The feature to look at first on this target is a histidine in an exposed loop, in the Cys-Pro-Cys-His stretch of the sequence. In Rieske proteins, histidines and cysteines from such motifs hold the 2Fe-2S cluster. The target is a Rieske 2Fe-2S domain-containing protein from Sphingobacteriales, and the binder is a 64-residue, three-helix minibinder.

Target sequence: MNRRDFIHTSCLTCAASVGILSLLQSCTTNKYVSNFKIDQKKLSVKRAEFTVVKKGKTIQQKFILLKPETSPFPIALYQLPNDQFKALYLECSHQGCELNPYETALVCPCHGAEFNTKGEVTQGPAEASLKTFVTSSDAENVYIQLA

Starting binder: GMRETMRAILEFLREFDMRKITDPLHDLAARSRSDRERRRIEETIKGIVNARHFMKMELRELLA

The predicted pose of the binder on its target:
């Protein structure tokens, strides 16, 4: 093994290891936001629920999770560019397993179906988009039409 | 080289039908004689599915 090959291999291995460790460190647990109100099947939640303080820094989360008592599955409310929102029902369209939401995708733990944050299929065996809810917002709140 | 290897792994992960792994494991879970064993198998399935997803994401970022 010459020194040039060792340096190149070591640099690539270190870069890959740092990348994997960074992914592991960014794993989050799913915690439901309980601070919401429902009036006549319209859910309202504060925009502030997307904001968390970590190590003295303010961070905007990509999504929050809501579980109204009347909803069999959770709802992931994604914050998208240009002040848009997408409310996704976390029932997999393949066989009805509960989805695991992440920052850029939703993953079905049963058979590996995946969806983007608009609810569109990105990996089979699912073939249909997720159920979504109509959203709206104002300066303080995001609203989800449950029915 | 290394980049060619990473591209080949990413393509394999994108094309692989996870049901080839998850179907037998679901069948094993259904044949389980205890709730504890069944839940362990189901957690294993979740872990495998998640691992493929995150490996695809990491490889895409490294290749970008």
């Amino acid at each position: 093994m010459n020194r040039r090959d060792f340096i190149h291999t070591s640099c690539l291995t270190c870069a890959a290891s740092v990348g994997i460790l960074s992914l592991l460190q960014s794993c989050t647990t799913n915690k439901y936001v309980s601070n919401f109100k429902i009036d006549q099947k319209k859910l309202s939640v504060k925009r502030a629920e997307f904001t968390v303080v970590k190590k003295g820094k303010t961070i905007q989360q990509k999504f929050i999770l809501l579980k109204p008592e009347t909803s069999p599955f959770p709802i992931a409310l994604y914050q998208l560019p240009n002040d848009q929102f997408k409310a996704l029902y976390l029932e997999c369209s393949h066989q009805g397993c509960e989805l695991n939401p992440y920052e850029t995708a939703l993953v079905c733990p049963c058979h590996g179906a995946e969806f983007n944050t608009k609810g569109e299929v990105t990996q089979g065996p699912a073939e249909a988009s997720l159920k979504t809810f109509v959203t709206s917002s104002d300066a303080e709140n995001v609203y989800i039409q449950l029915a | 080289g290394m980049r060619e290897t990473m591209r080949a792994i990413l393509e394999f992960l994108r094309e692989f039908d996870m049901r080839k792994i998850t179907d037998p494991l679901h069948d094993l879970a259904a044949r389980s004689r205890s709730d504890r064993e069944r839940r362990r198998i189901e957690e294993t399935i979740k872990g495998i599915v998640n691992a493929r997803h995150f490996m695809k994401m990491e490889l895409r970022e490294l290749l970008a």

That histidine is His111. Around it lie Pro109, Cys110 and Gly112, then Glu114 and Val107 on strands, Tyr102 and Ala105 on a neighbouring loop, and Gln123 and Pro125 on another. All the structures and binding outcomes below are computed, not measured, and any of them could be wrong.

In the starting model, the binder's third helix does most of the work. Lys46 and Val49 sit against Pro109, Asn50 and Phe54 meet Tyr102, His53 and Lys56 reach Glu114, and Arg52 holds Gly112 and Gln123. Helix 2 adds Arg19, Thr22 and His26 around His111, and helix 1 adds Arg14 at Gln123. Each design below is made from the running best at that point.

**Design 1: R52Y**

Arg52 is on the binder's helix 3. Its side chain hydrogen-bonds to the backbone of the target's Gly112 and lies against Gln123. The edit puts tyrosine there.

The model suggests that R52Y leaves affinity for the target far lower than before. The starting binder remains the running best. No trustworthy placement emerges for Tyr52, so its new contacts can't be read. A likely reason is that tyrosine lacks arginine's long, charged, hydrogen-bonding end.

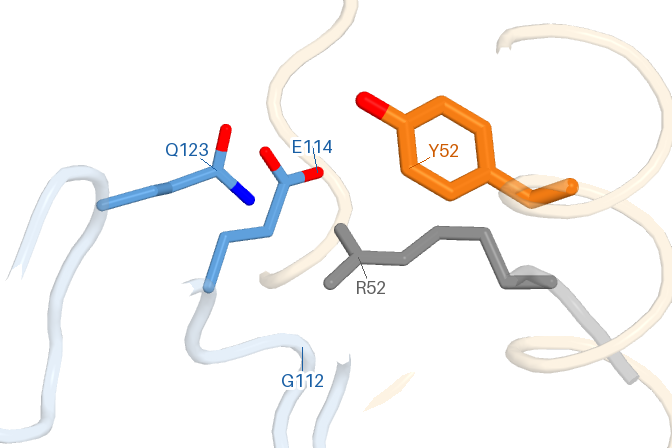
Close-up of R52Y, with the old side chain gray, the new one orange, and the target's Gly112, Glu114 and Gln123 blue. Here and below, any dashes link polar atoms that lie close in one sampled model; some don't hold up in repeat predictions, and the text doesn't count them.

**Design 2: I45E**

Ile45 is on helix 3, at the edge of the contact area, with only slight contact to the target's Pro109 and Cys110. The edit swaps this greasy side chain for a negatively charged one.

Versus the running best, the I45E variant is probably the weaker binder, by a wide margin, so it is not carried forward. The model offers no dependable position for Glu45. The old contact was too small to explain such a drop by itself. Placing a charge where a nonpolar side chain used to sit is the plausible culprit.

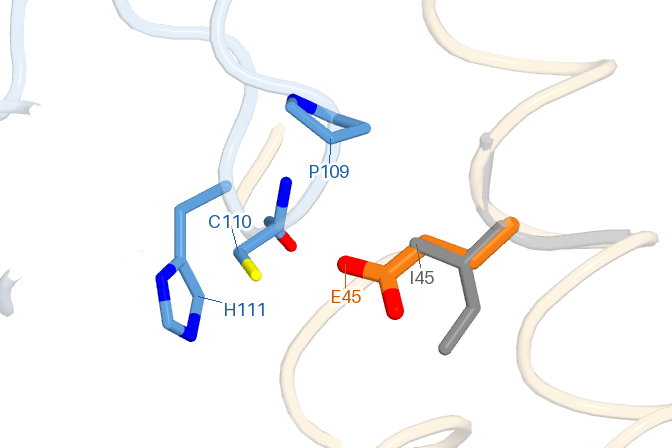
Close-up of I45E, the variant laid onto the earlier design's pose, with the target's Pro109, Cys110 and His111.

**Design 3: K46W/N50V/H53N**

Three helix 3 positions change together. Lys46 lies against Pro109, Asn50 hydrogen-bonds to Tyr102, and His53 touches Val107 and Glu114, with a hydrogen bond to the latter.

As for K46W/N50V/H53N, the binder is predicted to end up binding much worse. The running best is still the starting binder. None of the three new side chains gets a reliable placement. Valine can't replace asparagine's side-chain hydrogen bond, which may contribute, but the set doesn't show which edit does the damage.

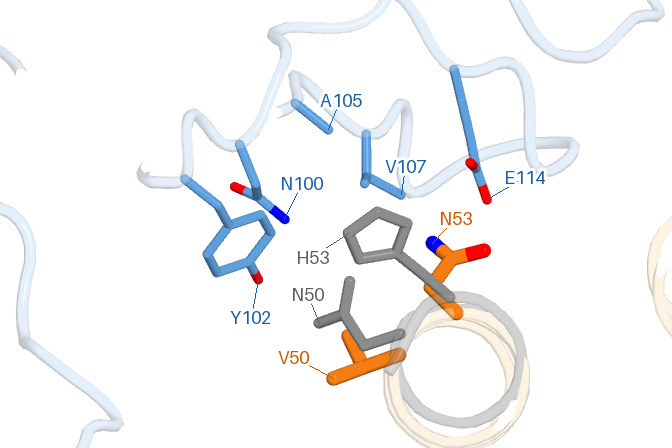
Close-up of N50V and H53N, the variant laid onto the earlier design's pose, with the target's Asn100, Tyr102, Ala105, Val107 and Glu114.

**Design 4: R14G/D23G/R52M**

This set spans all three helices. Arg14, on helix 1, hydrogen-bonds to Gln123 through its own backbone. Asp23, on helix 2, makes only marginal contact with His111. Arg52 is back in play, this time as methionine.

Re: R14G/D23G/R52M on this binder, the prediction is that it binds the target far more loosely. The edits are dropped. The modelled interface is too uncertain to say what any of the three now touches. Methionine has length but no charge, so losing arginine's polar grip is a reasonable suspect. The two glycines could also matter, since glycine tends to loosen helices.

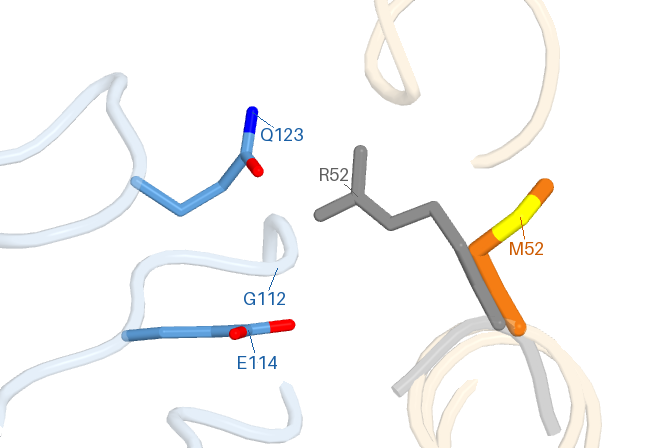
Close-up of R52M, the variant laid onto the earlier design's pose, with the target's Gly112, Glu114 and Gln123.

**Design 5: M2E**

Met2 is near the start of helix 1, away from the main contact area, and has no lasting contact with the target. The edit makes it glutamate.

Introducing M2E into the binder increased its predicted affinity for the target. M2E is kept, and this design becomes the running best. Glu2 now lies against the target's His8, and the whole pose shifts. A negative charge can suit a histidine, particularly a protonated one, but the shift means this one contact may not be the full story.

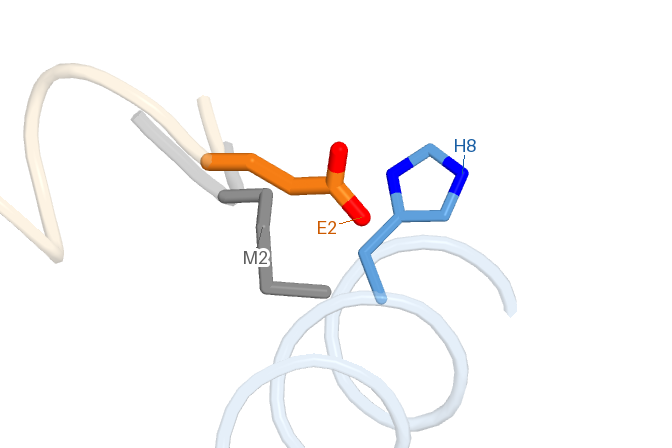
Close-up of M2E, the old binder laid onto the new pose, with the target's His8.

**Design 6: R19T/T22H/D23Q**

All three edits are on helix 2, facing the loop around His111. Arg19 lies against His111 and Pro125, Thr22 against His111, and Asp23 only grazes that same histidine.

The model suggests that R19T/T22H/D23Q leaves affinity for the target far lower than before. The M2E design stays in front. The new side chains have no position worth trusting. Threonine is much shorter than arginine, so lost reach at position 19 is a fair guess, though the three edits can't be separated here.

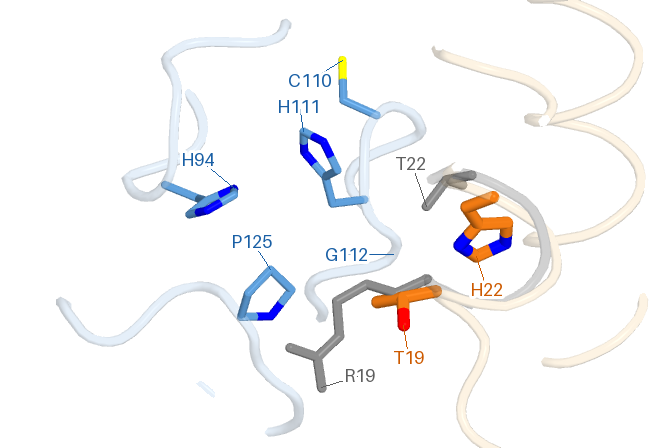
Close-up of R19T and T22H, with the target's His94, Cys110, His111, Gly112 and Pro125.

**Design 7: A51V/R52A/H53D**

These are three neighbours on helix 3. Ala51 has no lasting target contact. Arg52 still holds Gly112's backbone and touches Gln123, and His53 still touches Val107 and Glu114 and hydrogen-bonds to Glu114.

Versus the running best, the A51V/R52A/H53D variant is probably a much weaker binder, and it goes no further. The model can't settle where the three replacements sit. Aspartate would bring a negative charge towards Glu114, which is also negative, and alanine gives up everything Arg52's side chain did. Either could account for the loss.

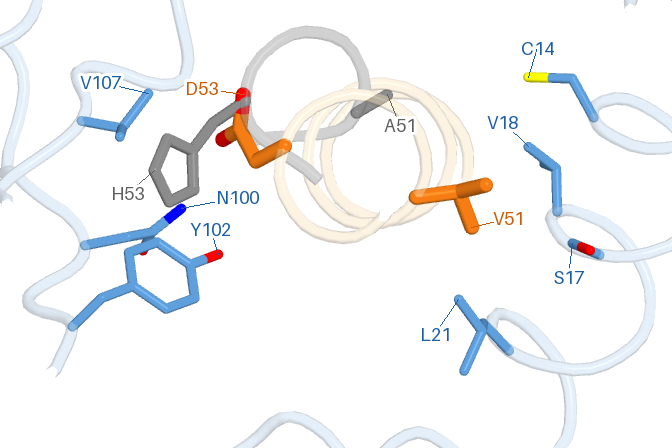
Close-up of A51V and H53D, with the target's Cys14, Ser17, Val18, Leu21, Asn100, Tyr102 and Val107.

**Design 8: F54I**

Phe54 is on helix 3. In the running best its ring touches both Tyr102 and Leu23 of the target. The edit trades the ring for a branched aliphatic side chain.

As for F54I, the binder is predicted to end up binding much worse. Phe54 stays in the running best. Ile54 keeps Leu23 but loses Tyr102. The pose moves too, and the binder's His53 picks up Tyr102 while letting go of Glu114. Losing an aromatic partner for Tyr102 at position 54 is the likeliest reason.

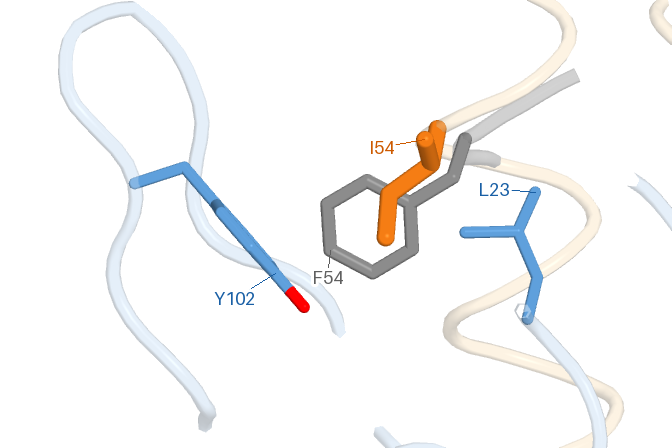
Close-up of F54I, with the target's Leu23 and Tyr102.

**Design 9: H53F**

His53, one residue earlier on the same helix, touches Val107 and Glu114 in the running best and hydrogen-bonds to Glu114. The edit replaces it with phenylalanine, which can't make that bond.

Re: H53F on this binder, it is predicted to bind the target more tightly. H53F joins M2E in the running best. The pose shifts, and Phe53 now touches Tyr102 and Ala105 as well as Val107 and Glu114. The larger nonpolar ring seems to gain more from these neighbours than the hydrogen bond was worth.

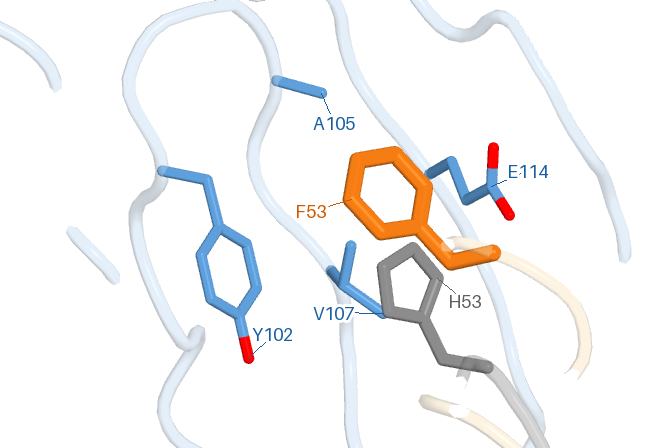
Close-up of H53F, with the target's Tyr102, Ala105, Val107 and Glu114.

**Design 10: F54I, with Phe53 in place**

The same edit as in design 8 is now made in a new setting. Phe54 here touches Tyr102 alone, since its earlier contact with Leu23 went when the pose moved.

Introducing F54I into this binder sharply decreased its predicted affinity for the target. The running best keeps Phe54. Ile54 ends up with no lasting target contact, and the pose shifts again. Phe53 also touches Tyr102, but that evidently doesn't make up for losing the ring at 54.

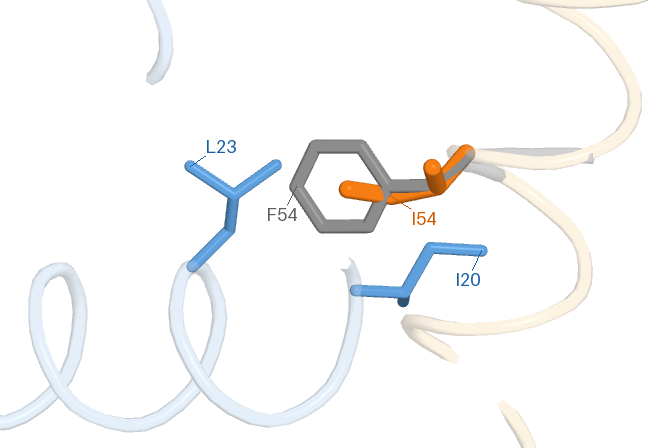
Close-up of F54I, the old binder laid onto the new pose, with the target's Ile20 and Leu23.

**Design 11: F54V**

The same position gets valine, smaller again than isoleucine. What is at stake is still Phe54's contact with Tyr102.

The model suggests that F54V leaves affinity for the target lower than before, though the drop isn't among the large ones. Phe54 stays. Val54 touches Leu23 and not Tyr102. Greasiness alone doesn't seem to be enough here, and an aromatic ring facing Tyr102 looks like what is missing.

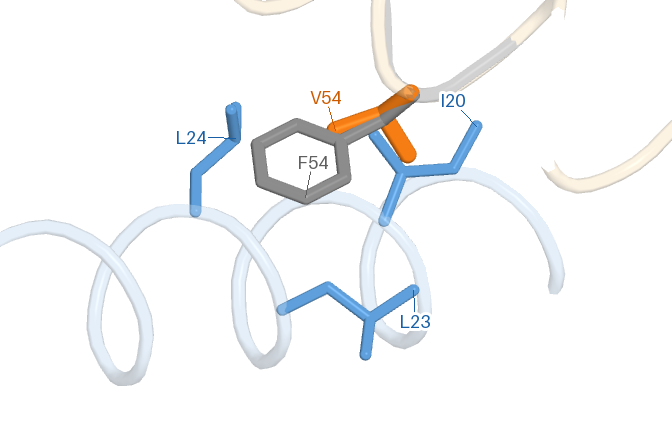
Close-up of F54V, the old binder laid onto the new pose, with the target's Ile20, Leu23 and Leu24.

**Design 12: K56Y**

Lys56 is further along helix 3. It forms a salt bridge with the target's Glu114 and hydrogen-bonds to Gln123. The edit replaces the positive charge with an aromatic ring.

Versus the running best, the K56Y variant is probably a much weaker binder, and Lys56 is retained. Tyr56 touches Tyr102, but the pose shifts, Arg52 loses both Gly112 and Gln123, and His26 loses Cys110. Tyrosine can't form a salt bridge with Glu114, which is probably a large part of the cost.

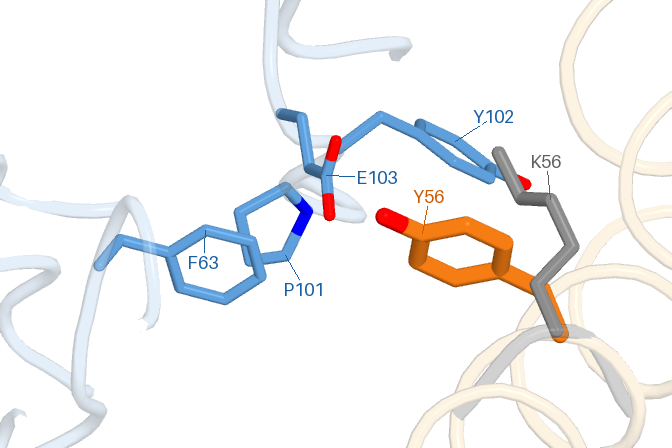
Close-up of K56Y, the old binder laid onto the new pose, with the target's Phe63, Pro101, Tyr102 and Glu103.

**Design 13: R19K/T22K/E43H**

Arg19 and Thr22, on helix 2, both touch His111, and Arg19 also touches Pro125. Glu43, on helix 3, has no lasting contact with the target. Lysine goes in at 19 and 22, histidine at 43.

As for R19K/T22K/E43H, the binder is predicted to end up binding much worse. The running best doesn't change. Nothing reliable can be said about where the new side chains go. R19K keeps the positive charge, so charge loss at 19 can't be the explanation. The contacts don't say which edit is responsible.

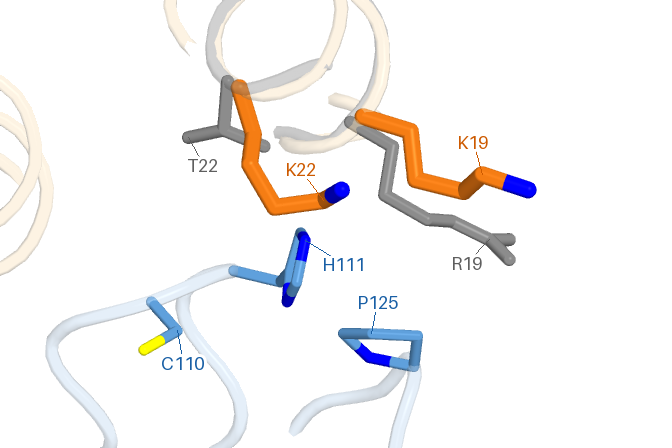
Close-up of R19K and T22K, the variant laid onto the earlier design's pose, with the target's Cys110, His111 and Pro125.

**Design 14: R14H/M18L/S32A**

Arg14, on helix 1, hydrogen-bonds to Gln123 through its backbone. Met18, at the start of helix 2, has a faint contact with His111. Ser32, in a loop, has no lasting target contact.

Re: R14H/M18L/S32A on this binder, the model has it binding the target more tightly. All three edits are carried forward. His14 keeps the backbone hydrogen bond and adds one from its side chain to Gln123. Leu18 still only skims the target, now at Gly112 too, and Ala32 touches nothing lasting. The pose shifts and Thr22 loses His111. The extra hydrogen bond is an attractive explanation, but the three edits arrive together and the credit can't be divided.

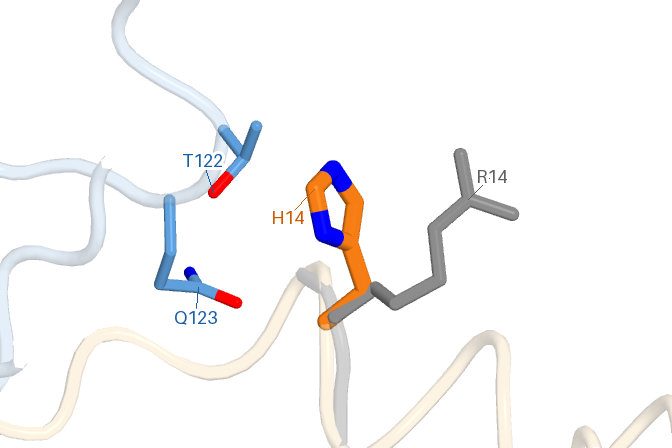
Close-up of R14H, the old binder laid onto the new pose, with the target's Thr122 and Gln123.

**Design 15: K46Y/R52Q/K56H**

Three polar positions on helix 3 change at once. Lys46 lies against Pro109, Arg52 holds Gly112's backbone and Gln123, and Lys56 pairs with Glu114 and Gln123.

Introducing K46Y/R52Q/K56H into the binder greatly decreased its predicted affinity for the target. All three original residues stay. The replacements have no well-defined placement. The set removes two firmly positive side chains and swaps a third for histidine, which is often neutral, so lost positive charge near Glu114 is a sensible inference for the group as a whole.

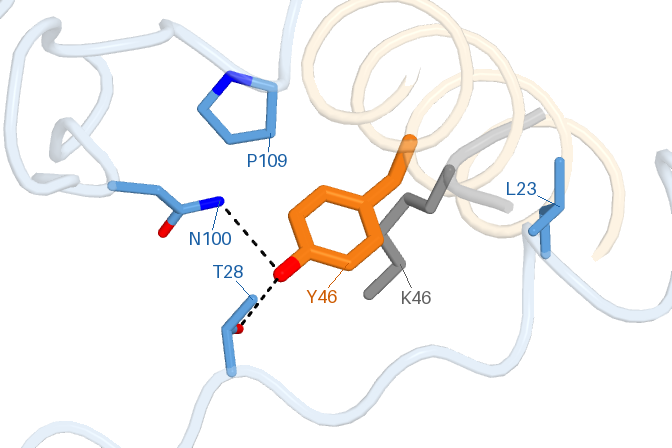
Close-up of K46Y, with the target's Leu23, Thr28, Asn100 and Pro109.

**Design 16: H26T**

His26, on helix 2, touches Cys110 and His111, and its side chain hydrogen-bonds to Cys110's backbone. The edit puts the much smaller threonine there.

The model suggests that H26T leaves affinity for the target lower than before, so His26 is kept. Thr26 has no lasting contact with the target, and the pose shifts. Threonine can hydrogen-bond in principle, but it is probably too short to replace histidine here.

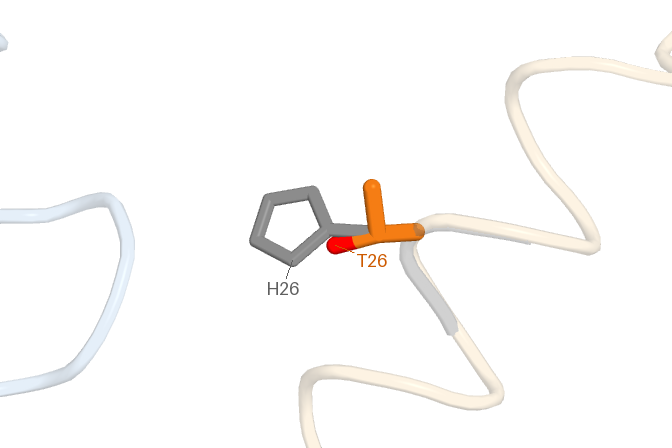
Close-up of H26T, the old binder laid onto the new pose, with no target residue close enough to be drawn.

**Design 17: F16M/R52S/F54Y**

Phe16, in the loop after helix 1, has no lasting target contact. Arg52 has its usual hold on Gly112 and Gln123, and Phe54 touches Tyr102. Here position 54 keeps an aromatic ring but gains a hydroxyl.

Versus the running best, the F16M/R52S/F54Y variant is probably a much weaker binder, and none of its edits is adopted. The model isn't sure where any of the new side chains sit. Serine is short and uncharged, so the loss of Arg52 is a likely contributor. Whether tyrosine alone would do at 54 stays open.

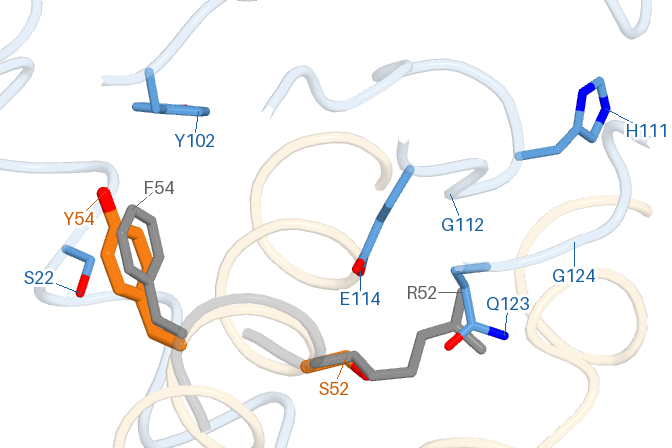
Close-up of R52S and F54Y, the variant laid onto the earlier design's pose, with the target's Ser22, Tyr102, His111, Gly112, Glu114, Gln123 and Gly124.

**Design 18: F12V**

Phe12 is on helix 1 and has no lasting contact with the target. The edit trims it to valine.

As for F12V, the binder is predicted to end up binding about as well as before. With no gain to bank, the running best keeps Phe12. Val12 has no lasting target contact either, although the pose shifts a little. A residue that isn't touching the target before or after the edit gives little reason to expect a change.

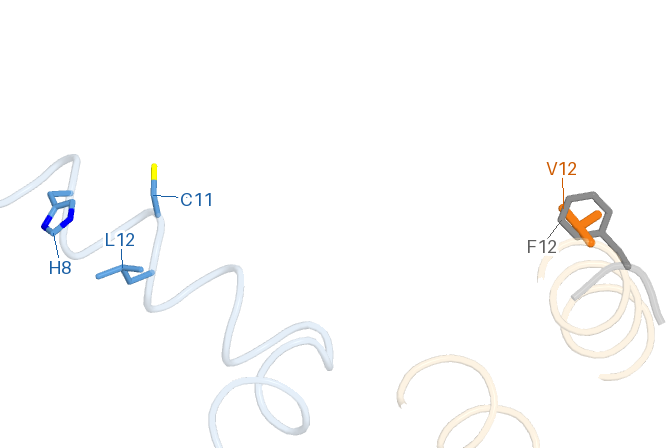
Close-up of F12V, with the target's His8, Cys11 and Leu12.

**Design 19: V49T**

Val49, on helix 3, sits against Pro109 and Gly112. Threonine is close to valine in size but carries a hydroxyl.

Re: V49T on this binder, it is predicted to bind the target much like the running best, so Val49 stays. Thr49 touches the same two residues. The pose shifts, and the binder's Asn50 gains a hydrogen bond to Tyr102, with no clear benefit in the prediction. Similar size probably explains why the swap is tolerated.

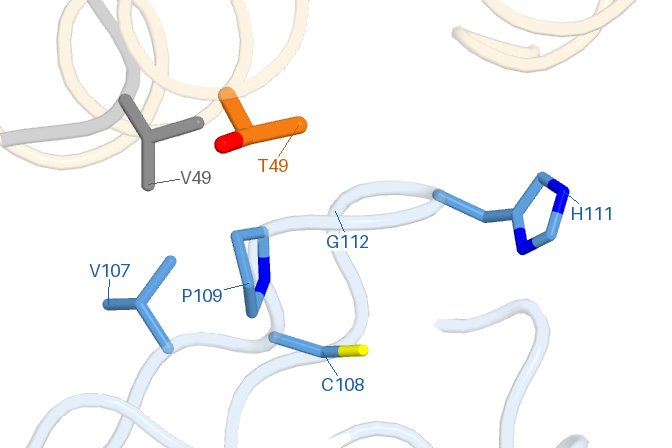
Close-up of V49T, with the target's Val107, Cys108, Pro109, His111 and Gly112.

**Where the binder ends up**

The overall best is the design carrying M2E, H53F and R14H/M18L/S32A. It is predicted to bind far better than the starting binder, and its modelled interface is a confident one.

Final binder: GERETMRAILEFLHEFDLRKITDPLHDLAARARSDRERRRIEETIKGIVNARFFMKMELRELLA

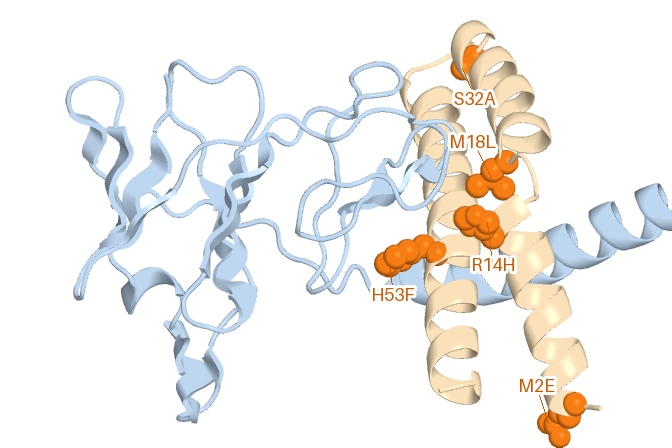
The whole final complex, target pale blue and binder pale orange, with the side chains that differ from the start shown as orange spheres.

**What this target wants from a binder**

The predictions favor a helix 3 that carries most of the interface. Position 53 wants a large nonpolar ring against Tyr102, Ala105 and Val107; asparagine and aspartate fared badly there, though only alongside other edits. Position 54 wants phenylalanine facing Tyr102, since isoleucine and valine both fall short on their own, and tyrosine is untested alone.

Positive charge matters close by. Lys56 pairs with Glu114, and tyrosine alone is a poor substitute. Arg52 holds Gly112 and Gln123, and every design that replaces it is predicted to be far weaker, though only tyrosine was tried by itself. Position 49 accepts a small side chain, valine or threonine, against Pro109 and Gly112. Lys46 also sits on Pro109, but it was only ever changed in company, so its own worth is unclear.

On helix 2, His26 earns its place at Cys110 and His111. Arg19 looks worth keeping, with the same caution about grouped edits. On helix 1, a histidine at 14 that hydrogen-bonds to Gln123 and a glutamate at 2 near His8 both belong to the best design, though only the glutamate was tested alone.

What to avoid is a negative charge at position 45, beside Pro109, the loss of the ring at 54, and the loss of the positive charge that meets Glu114.